Side-chain substitutions in a minibinder against a Bacillaceae tail chaperonin

An exposed strand edge poses a mixed chemical problem: its backbone needs hydrogen-bond partners, while the side chains around it range from oily to charged. On this target, a tail chaperonin from Bacillaceae, the edge lies among helices and loops carrying aliphatic, aromatic, histidine and glutamate residues. The binder was a 64-residue miniprotein whose third strand paired with that edge.

Target sequence: MLIDPNLLDDKVKELPIEFETYEEEVDFKEQLRIWHEKHGHIFMQEISDVLFFFRALSKEELKIAQEVYNDDYERTEYICKTCVIEPIIEDYSLDIFAGVPEILCLSILEESGYTKAQKVKIMIARWEKYMEETENQLPLIIKEAFQDIPLSEIESWTMAKTAEYYVKAKWLLENIRGLKLLSEEEVQQ

Starting binder: GATTTVDVDPLDDGYARISVRYVDPDHGLDLSVIDTLKLLDDEDDDERIEEAIDLLKEIFEAIL

Modelled complex:
């Protein structure tokens, strides 16, 4: 998830809430108590001059977000709509500045305690993409053919030595062990 | 009694998330106020963080 830096307010020098009357202040404090009775821990954050109040995302709601919504935008909107108490926004693509739902969703996930798991998931996806390239597979192919060589040693080799041992490993795996190595074209299918 | 807790967490890209939590069980309140602050990687960053914390605490005085 990328954060748009233009949406992060670095001027937190003014109070975001002012009451014109004592009655407004009392009404707001009573609203906080009502929200707390219903939702427990309440969070408040100002993003792009809008003051958001939200609750934590439950574990069941996180499971729904991950299993039902495959699209990043739809998942972000679900999380925001589920947790945001005020303001009520019907369409996060039309009724609010672009990028705000992403910042708000990150805040909800961080305050709910889930961001550590999502960071691991993102790192795994990056390594999976890295491994789609044949060049990045070479040390593992060599290791499979020559199991007594430590992987860390293989990974330290020059490109010339890596290429030499890859050709030897491929020949051994295909002609002696009967294993067929997939080409990049076959993997893409 | 009432308690106030401050958390400052580094984020990616030179930001810090500041969270000030106020819990008052006798009045049924559990509220956190959150801010994201851009750090400039200079000698004044600690002062900027302290100023942001103080402002968030003032918000609780205005609310409560």
């Amino acid at each position: 998830m990328l954060i748009d830096p233009n949406l992060l307010d670095d001027k937190v020098k003014e109070l975001p809430i002012e009451f014109e009357t004592y009655e407004e202040e009392v009404d707001f404090k009573e609203q906080l108590r009502i929200w707390h009775e219903k939702h427990g821990h309440i969070f408040m954050q100002e993003i792009s001059d809008v003051l958001f109040f939200f609750r934590a995302l439950s574990k069941e709601e996180l499971k729904i977000a991950q299993e039902v919504y495959n699209d990043d935008y739809e998942r972000t909107e679900y999380i925001c709509k589920t947790c945001v108490i005020e303001p009520i926004i019907e369409d996060y693509s039309l009724d609010i500045f672009a990028g705000v739902p992403e910042i708000l969703c990150l805040s909800i996930l961080e305050e709910s305690g889930y961001t550590k798991a999502q960071k691991v998931k993102i790192m795994i996806a990056r390594w999976e993409k890295y491994m789609e390239e044949t060049e990045n597979q070479l040390p593992l192919i060599i290791k499979e053919a020559f199991q007594d060589i430590p992987l860390s040693e293989i990974e330290s080799w020059t490109m010339a030595k890596t290429a030499e041992y890859y050709v030897k490993a491929k020949w051994l795996l295909e002609n002696i062990r009967g294993l067929k190595l997939l080409s990049e074209e076959e993997v893409q299918q | 009694g009432a308690t106030t807790t401050v958390d400052v967490d580094p984020l990616d890209d030179g930001y810090a998330r500041i969270s000030v939590r106020y819990v008052d069980p006798d009045h049924g309140l559990d509220l956190s106020v959150i801010d994201t602050l851009k750090l400039l990687d200079d000698e004044d960053d600690d002062e900027r963080i302290e100023e942001a914390i103080d402002l968030l605490k003032e918000i609780f005085e205005a609310i409560l």

All structures and outcomes here were computational predictions, and none was measured at the bench. Each step was compared with the parent sequence, meaning the best design up to that point. Substitutions were always in the binder.

1. L55Q replaced a helix leucine that lay against target K13, E14 and L15. After the substitution, predicted affinity was level with that of the parent, which was kept. The binder shifted and the glutamine rested on target V12, perhaps offsetting the lost packing.

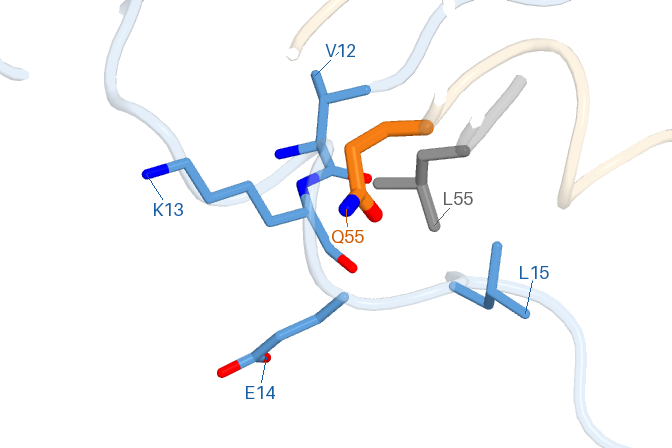
L55Q beside target V12, K13, E14 and L15, with the old side chain gray, the new one orange and target residues blue. In every panel, a dashed line is a polar contact in that particular model; only those that persist from model to model count as bonds in the text.

2. G28L and A62Y enlarged a third-strand glycine that grazed target H36 and a helix alanine that grazed target L15, F19 and E25. This binder was expected to bind far less avidly than the parent. It could not be placed reliably on the target, so contacts offered no explanation, and neither substitution could be singled out.

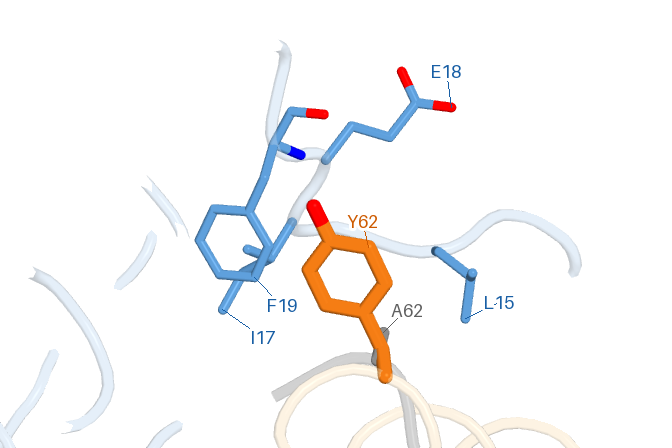
A62Y laid onto the parent's pose, with target L15, I17, E18 and F19.

3. L55Y put an aromatic ring in place of the leucine touching target K13, E14 and L15. The change increased predicted affinity, and the variant became the parent. In a shifted pose, the tyrosine still contacted target K13 and L15 and hydrogen-bonded to target E46 and the E14 backbone. It probably helped by combining a broad packing surface, which glutamine lacks, with a polar group, which leucine lacks.

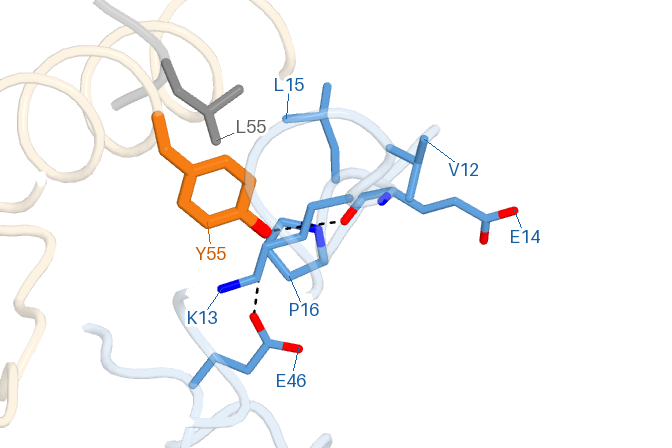
L55Y with target V12, K13, E14, L15, P16 and E46.

4. V33F altered a third-strand valine resting on target M44, and F60L a helix residue without consistent target contact. Versus the parent, the variant was predicted to be the stronger binder, and both substitutions were carried forward. F33 stayed on target M44, and binder residues 29 to 31 gained contacts with target H36. L60 still made no lasting contact, and this step alone could not apportion the credit.

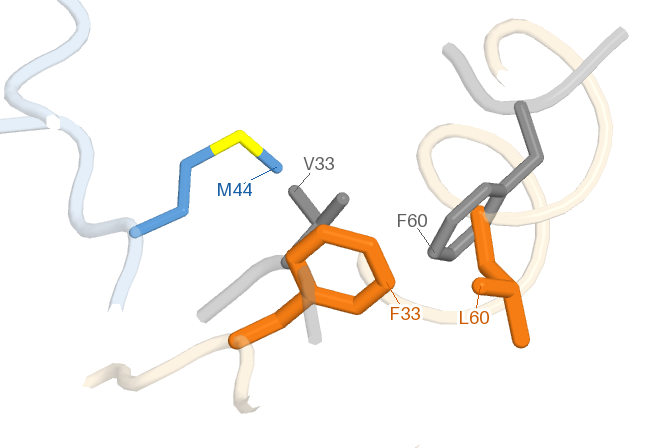
V33F and F60L with target M44.

5. E58D shortened a helix glutamate lying against target L15, while L64Y replaced the terminal leucine, which made a backbone hydrogen bond with target K29. The computed outcome was a loss of binding. D58 no longer held a target contact, and Y64 only brushed target K29 and L32. Either the shorter reach or the missing hydrogen bond could have been responsible.

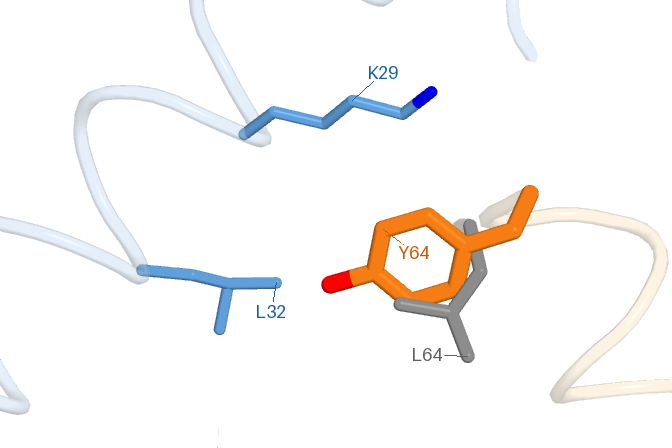
L64Y with target K29 and L32.

6. S32H changed a serine in the paired strand that hydrogen-bonded to target H41, touched target F43 and paired its backbone with target I42 and M44. Afterward, the binder showed a large drop in predicted affinity. Histidine kept those interactions, but the pose moved and binder R21 lost its hold on target H41. The ring probably crowded a space suited to a small side chain.

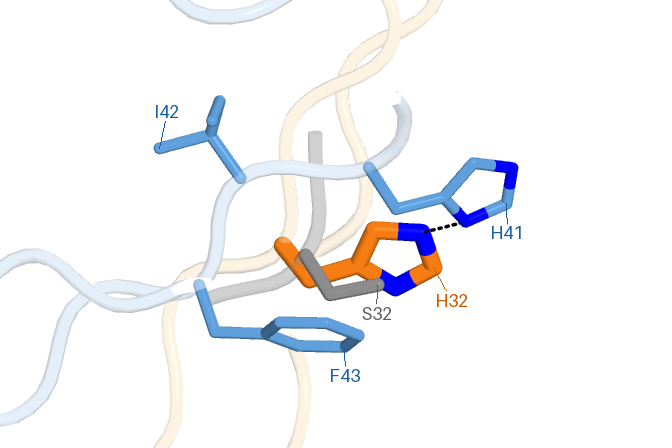
S32H with target H41, I42 and F43.

7. R21Y replaced the second-strand arginine that touched and hydrogen-bonded to target H41, and L29Y a third-strand leucine against target H36. The resulting binder was expected to bind less avidly than the parent. In a shifted pose, Y21 touched target H41 without the hydrogen bond and Y29 lay on target L32. The lost bond was a plausible cause, though the two effects were not separated.

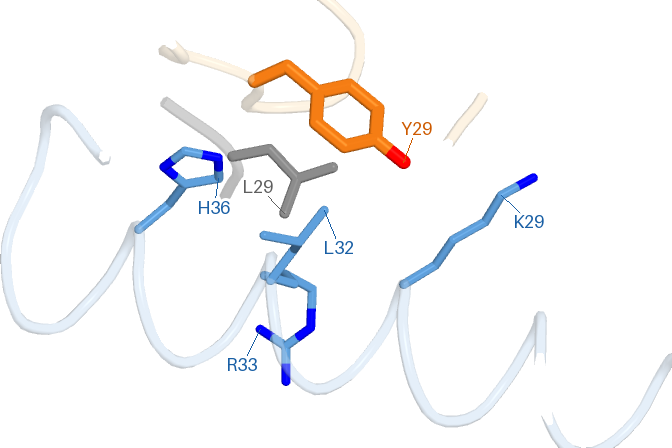
L29Y with target K29, L32, R33 and H36.

8. L29S shrank the leucine on target H36, and I34Y enlarged a strand isoleucine that contacted target Q45 and E111 and paired with the M44 backbone. Together they sharply decreased predicted affinity. No dependable binding arrangement emerged, leaving no contacts to interpret.

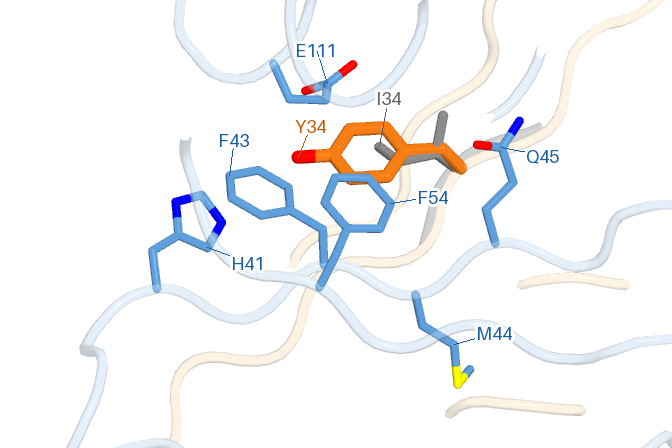
I34Y laid onto the parent's pose, with target H41, F43, M44, Q45, F54 and E111.

9. D30S changed a strand aspartate that touched target H41 and made backbone hydrogen bonds with target H36 and I42, while I59F changed a helix isoleucine on target P16. Against the parent, this was modelled as the weaker binder. Yet S30 added hydrogen bonds to target H36 and H41, and F59 also reached target I17. Binder L31 and I63 lost their contacts with target H36 and I17 respectively, so the new interactions may have displaced better ones.

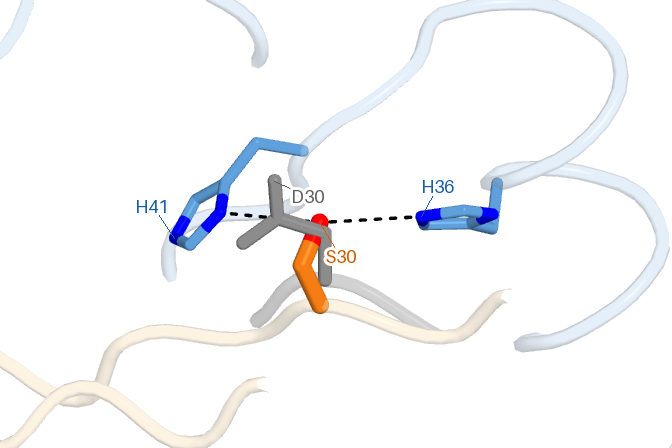
D30S with target H36 and H41.

10. S32F put a phenyl ring in place of the serine beside target H41 and F43. The predicted result was a large loss of binding. Backbone pairing survived and F32 reached target W127 in a shifted pose, but neither it nor binder R21 hydrogen-bonded to target H41. As with histidine, bulk was the likely problem.

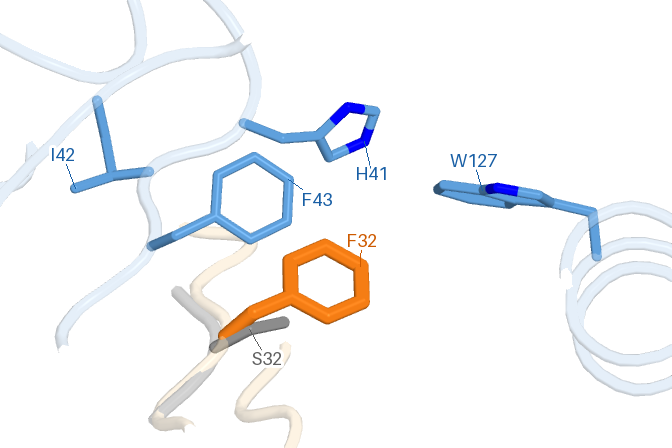
S32F with target H41, I42, F43 and W127, the parent laid onto the new pose.

11. L29N exchanged the leucine on target H36 for a polar residue of similar size. With this substitution, computed affinity fell far below the parent's. The asparagine made no lasting contact, the binder moved, and its L31 came away from target L32 and H36. Leucine may have supported this end of the strand and its hydrophobic packing, a role for which asparagine is poorly suited.

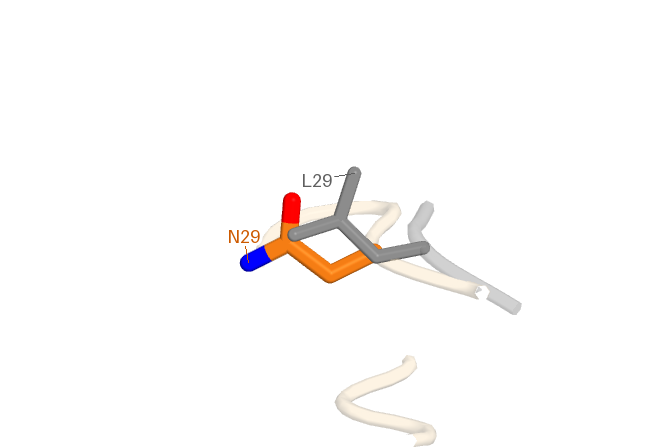
L29N with the parent laid onto the new pose and no target residue near enough to draw.

12. L31Y replaced a strand leucine nestled among target L32, H36 and I42. The tyrosine version was expected to bind less avidly than the parent. Its ring kept target L32 and I42 but traded H36 for M44, and binder L29 also left target H36. This largely nonpolar patch probably fitted a compact aliphatic group better than a long phenol.

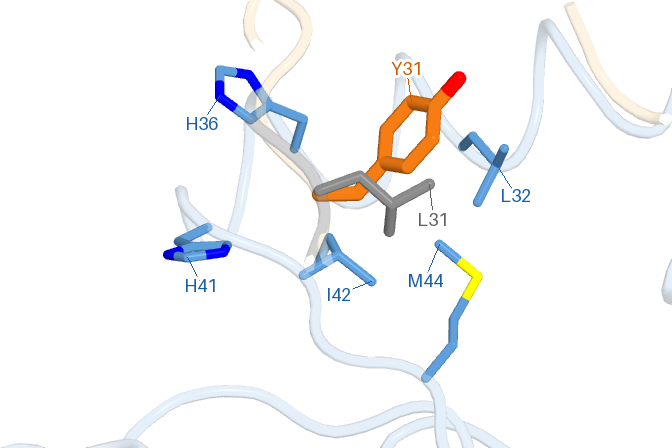
L31Y with target L32, H36, H41, I42 and M44.

13. H27E placed an acid at a loop position that made a backbone hydrogen bond with target R33. The change did not appreciably alter predicted affinity and was not kept. Glutamate added a salt bridge to target R33, while binder residues 29 to 31 lost contacts with target H36. These effects may have cancelled, or both may have been minor.

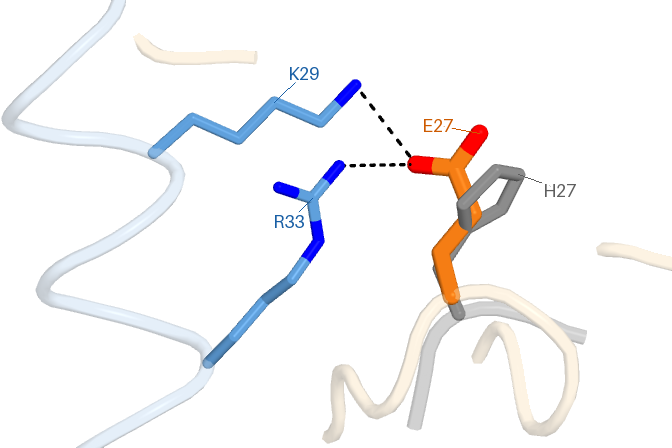
H27E with target K29 and R33.

14. R17H replaced a second-strand arginine salt-bridged to target E111, and F33V returned the residue on target M44 to valine. Versus the parent, this variant was the stronger predicted binder, and it became the new parent. H17 lay against target S107, E110 and E111 and hydrogen-bonded to the last, while V33 still touched target M44. Either histidine's fit or valine's preference for strands could have helped.

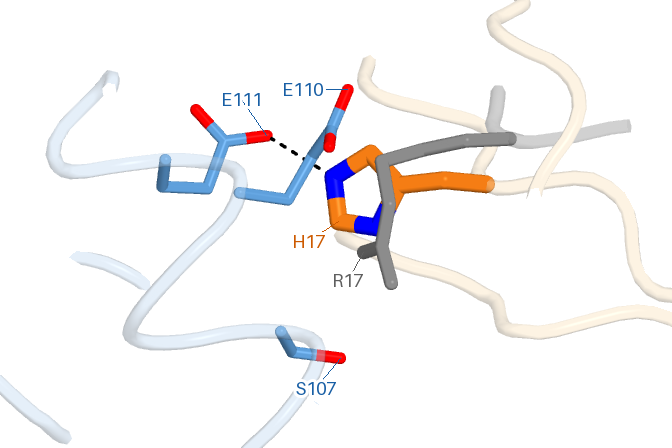
R17H with target S107, E110 and E111.

15. H17R restored arginine in place of the histidine contacting target S107, E110 and E111. The computed outcome was no real change in binding, so histidine stayed. Arginine touched both glutamates and regained its salt bridge with target E111. The tie suggested that F33V had supplied the gain in step 14, and therefore that F60L had supplied the one in step 4, perhaps through the binder's internal packing.

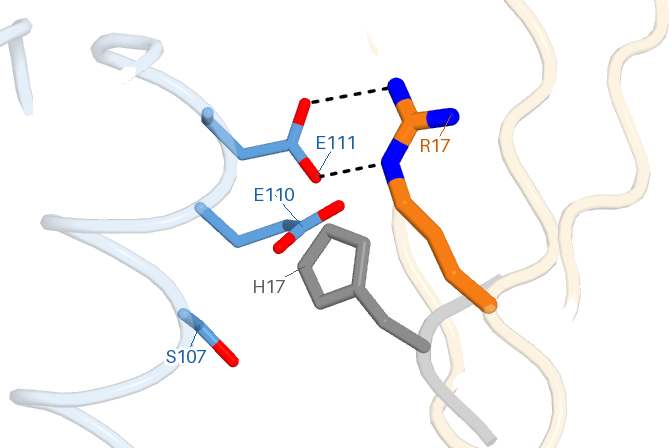
H17R with target S107, E110 and E111.

16. D30N and S32Y changed two strand residues that both contacted target H41 and paired with the target backbone. After these substitutions, predicted affinity was far lower than the parent's. The pose shifted, N30 lost its pairing with target I42, and Y32 lacked serine's hydrogen bond to target H41, although binder D7 and D9 gained salt bridges to target R126. The result fitted crowding at position 32, but D30N may have contributed.

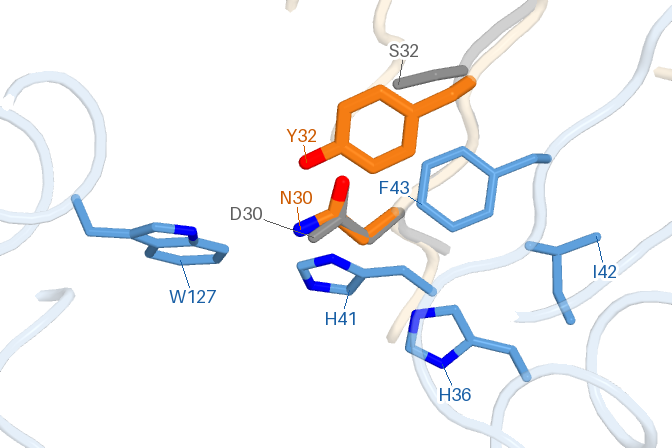
D30N and S32Y with target H36, H41, I42, F43 and W127, the parent laid onto the new pose.

17. H17N put a small amide in place of the histidine against target S107, E110 and E111. This binder was expected to bind about as avidly as the parent, which was retained. Asparagine touched target E110 and kept the hydrogen bond to E111. Arginine, histidine and asparagine can all donate to a carboxylate, so a positive charge seemed unnecessary.

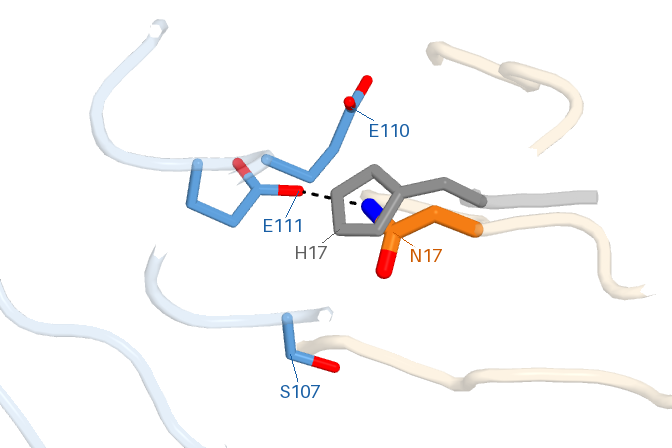
H17N with target S107, E110 and E111.

18. A62L enlarged the helix alanine that only skimmed target L15, I17 and F19. The change left predicted affinity about the same and was not adopted. Leucine settled against all three, but binder I63 lost target I17, so packing may have been redistributed more than improved.

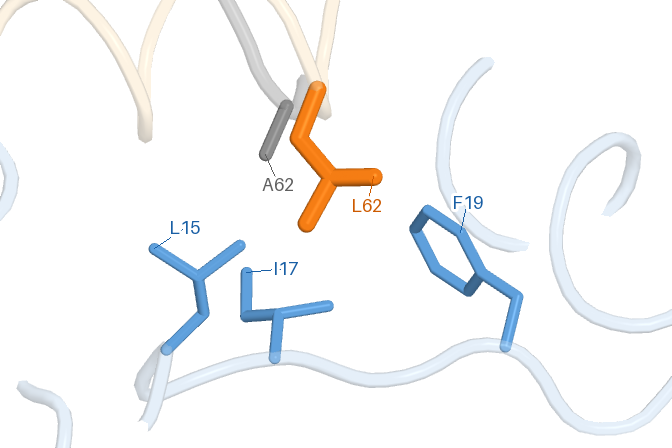
A62L with target L15, I17 and F19.

The best design overall came from step 14. It differed from the start by R17H, L55Y and F60L, had a confidently modelled interface, and was predicted to bind far better.

Final binder: GATTTVDVDPLDDGYAHISVRYVDPDHGLDLSVIDTLKLLDDEDDDERIEEAIDYLKEILEAIL

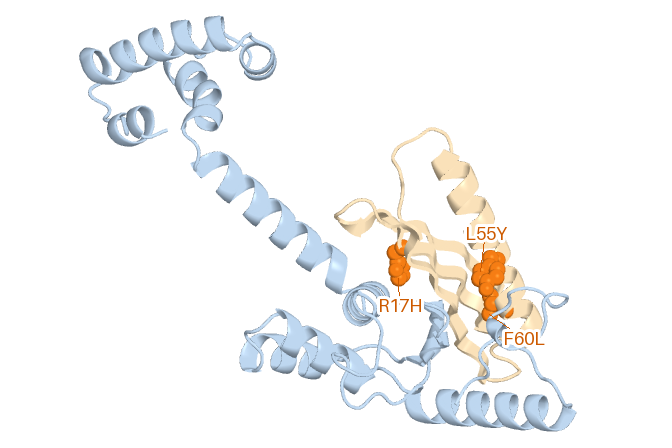
The final complex, with the target pale blue, the binder pale orange and side chains that differ from the start as orange spheres.

The predictions favored a binder whose residues 30, 32 and 34 paired with the backbone of target I42 and M44. Along that strand they preferred leucines at 29 and 31, a small serine at 32 and probably valine at 33. Binder S32 and R21 both hydrogen-bonded to target H41, and position 17 accepted several hydrogen-bond donors facing target E111. On the helix, they favored tyrosine at 55, bridging target L15 and E46, and apparently leucine at 60, while binder I59 and I63 supplied nonpolar packing.

They disfavored rings at 32, asparagine at 29 and tyrosine at 31, with weaker evidence from paired substitutions against changing binder R21, D30, I34 or I59. Extra salt bridges or packing at the rim brought no predicted benefit where existing contacts were lost in exchange.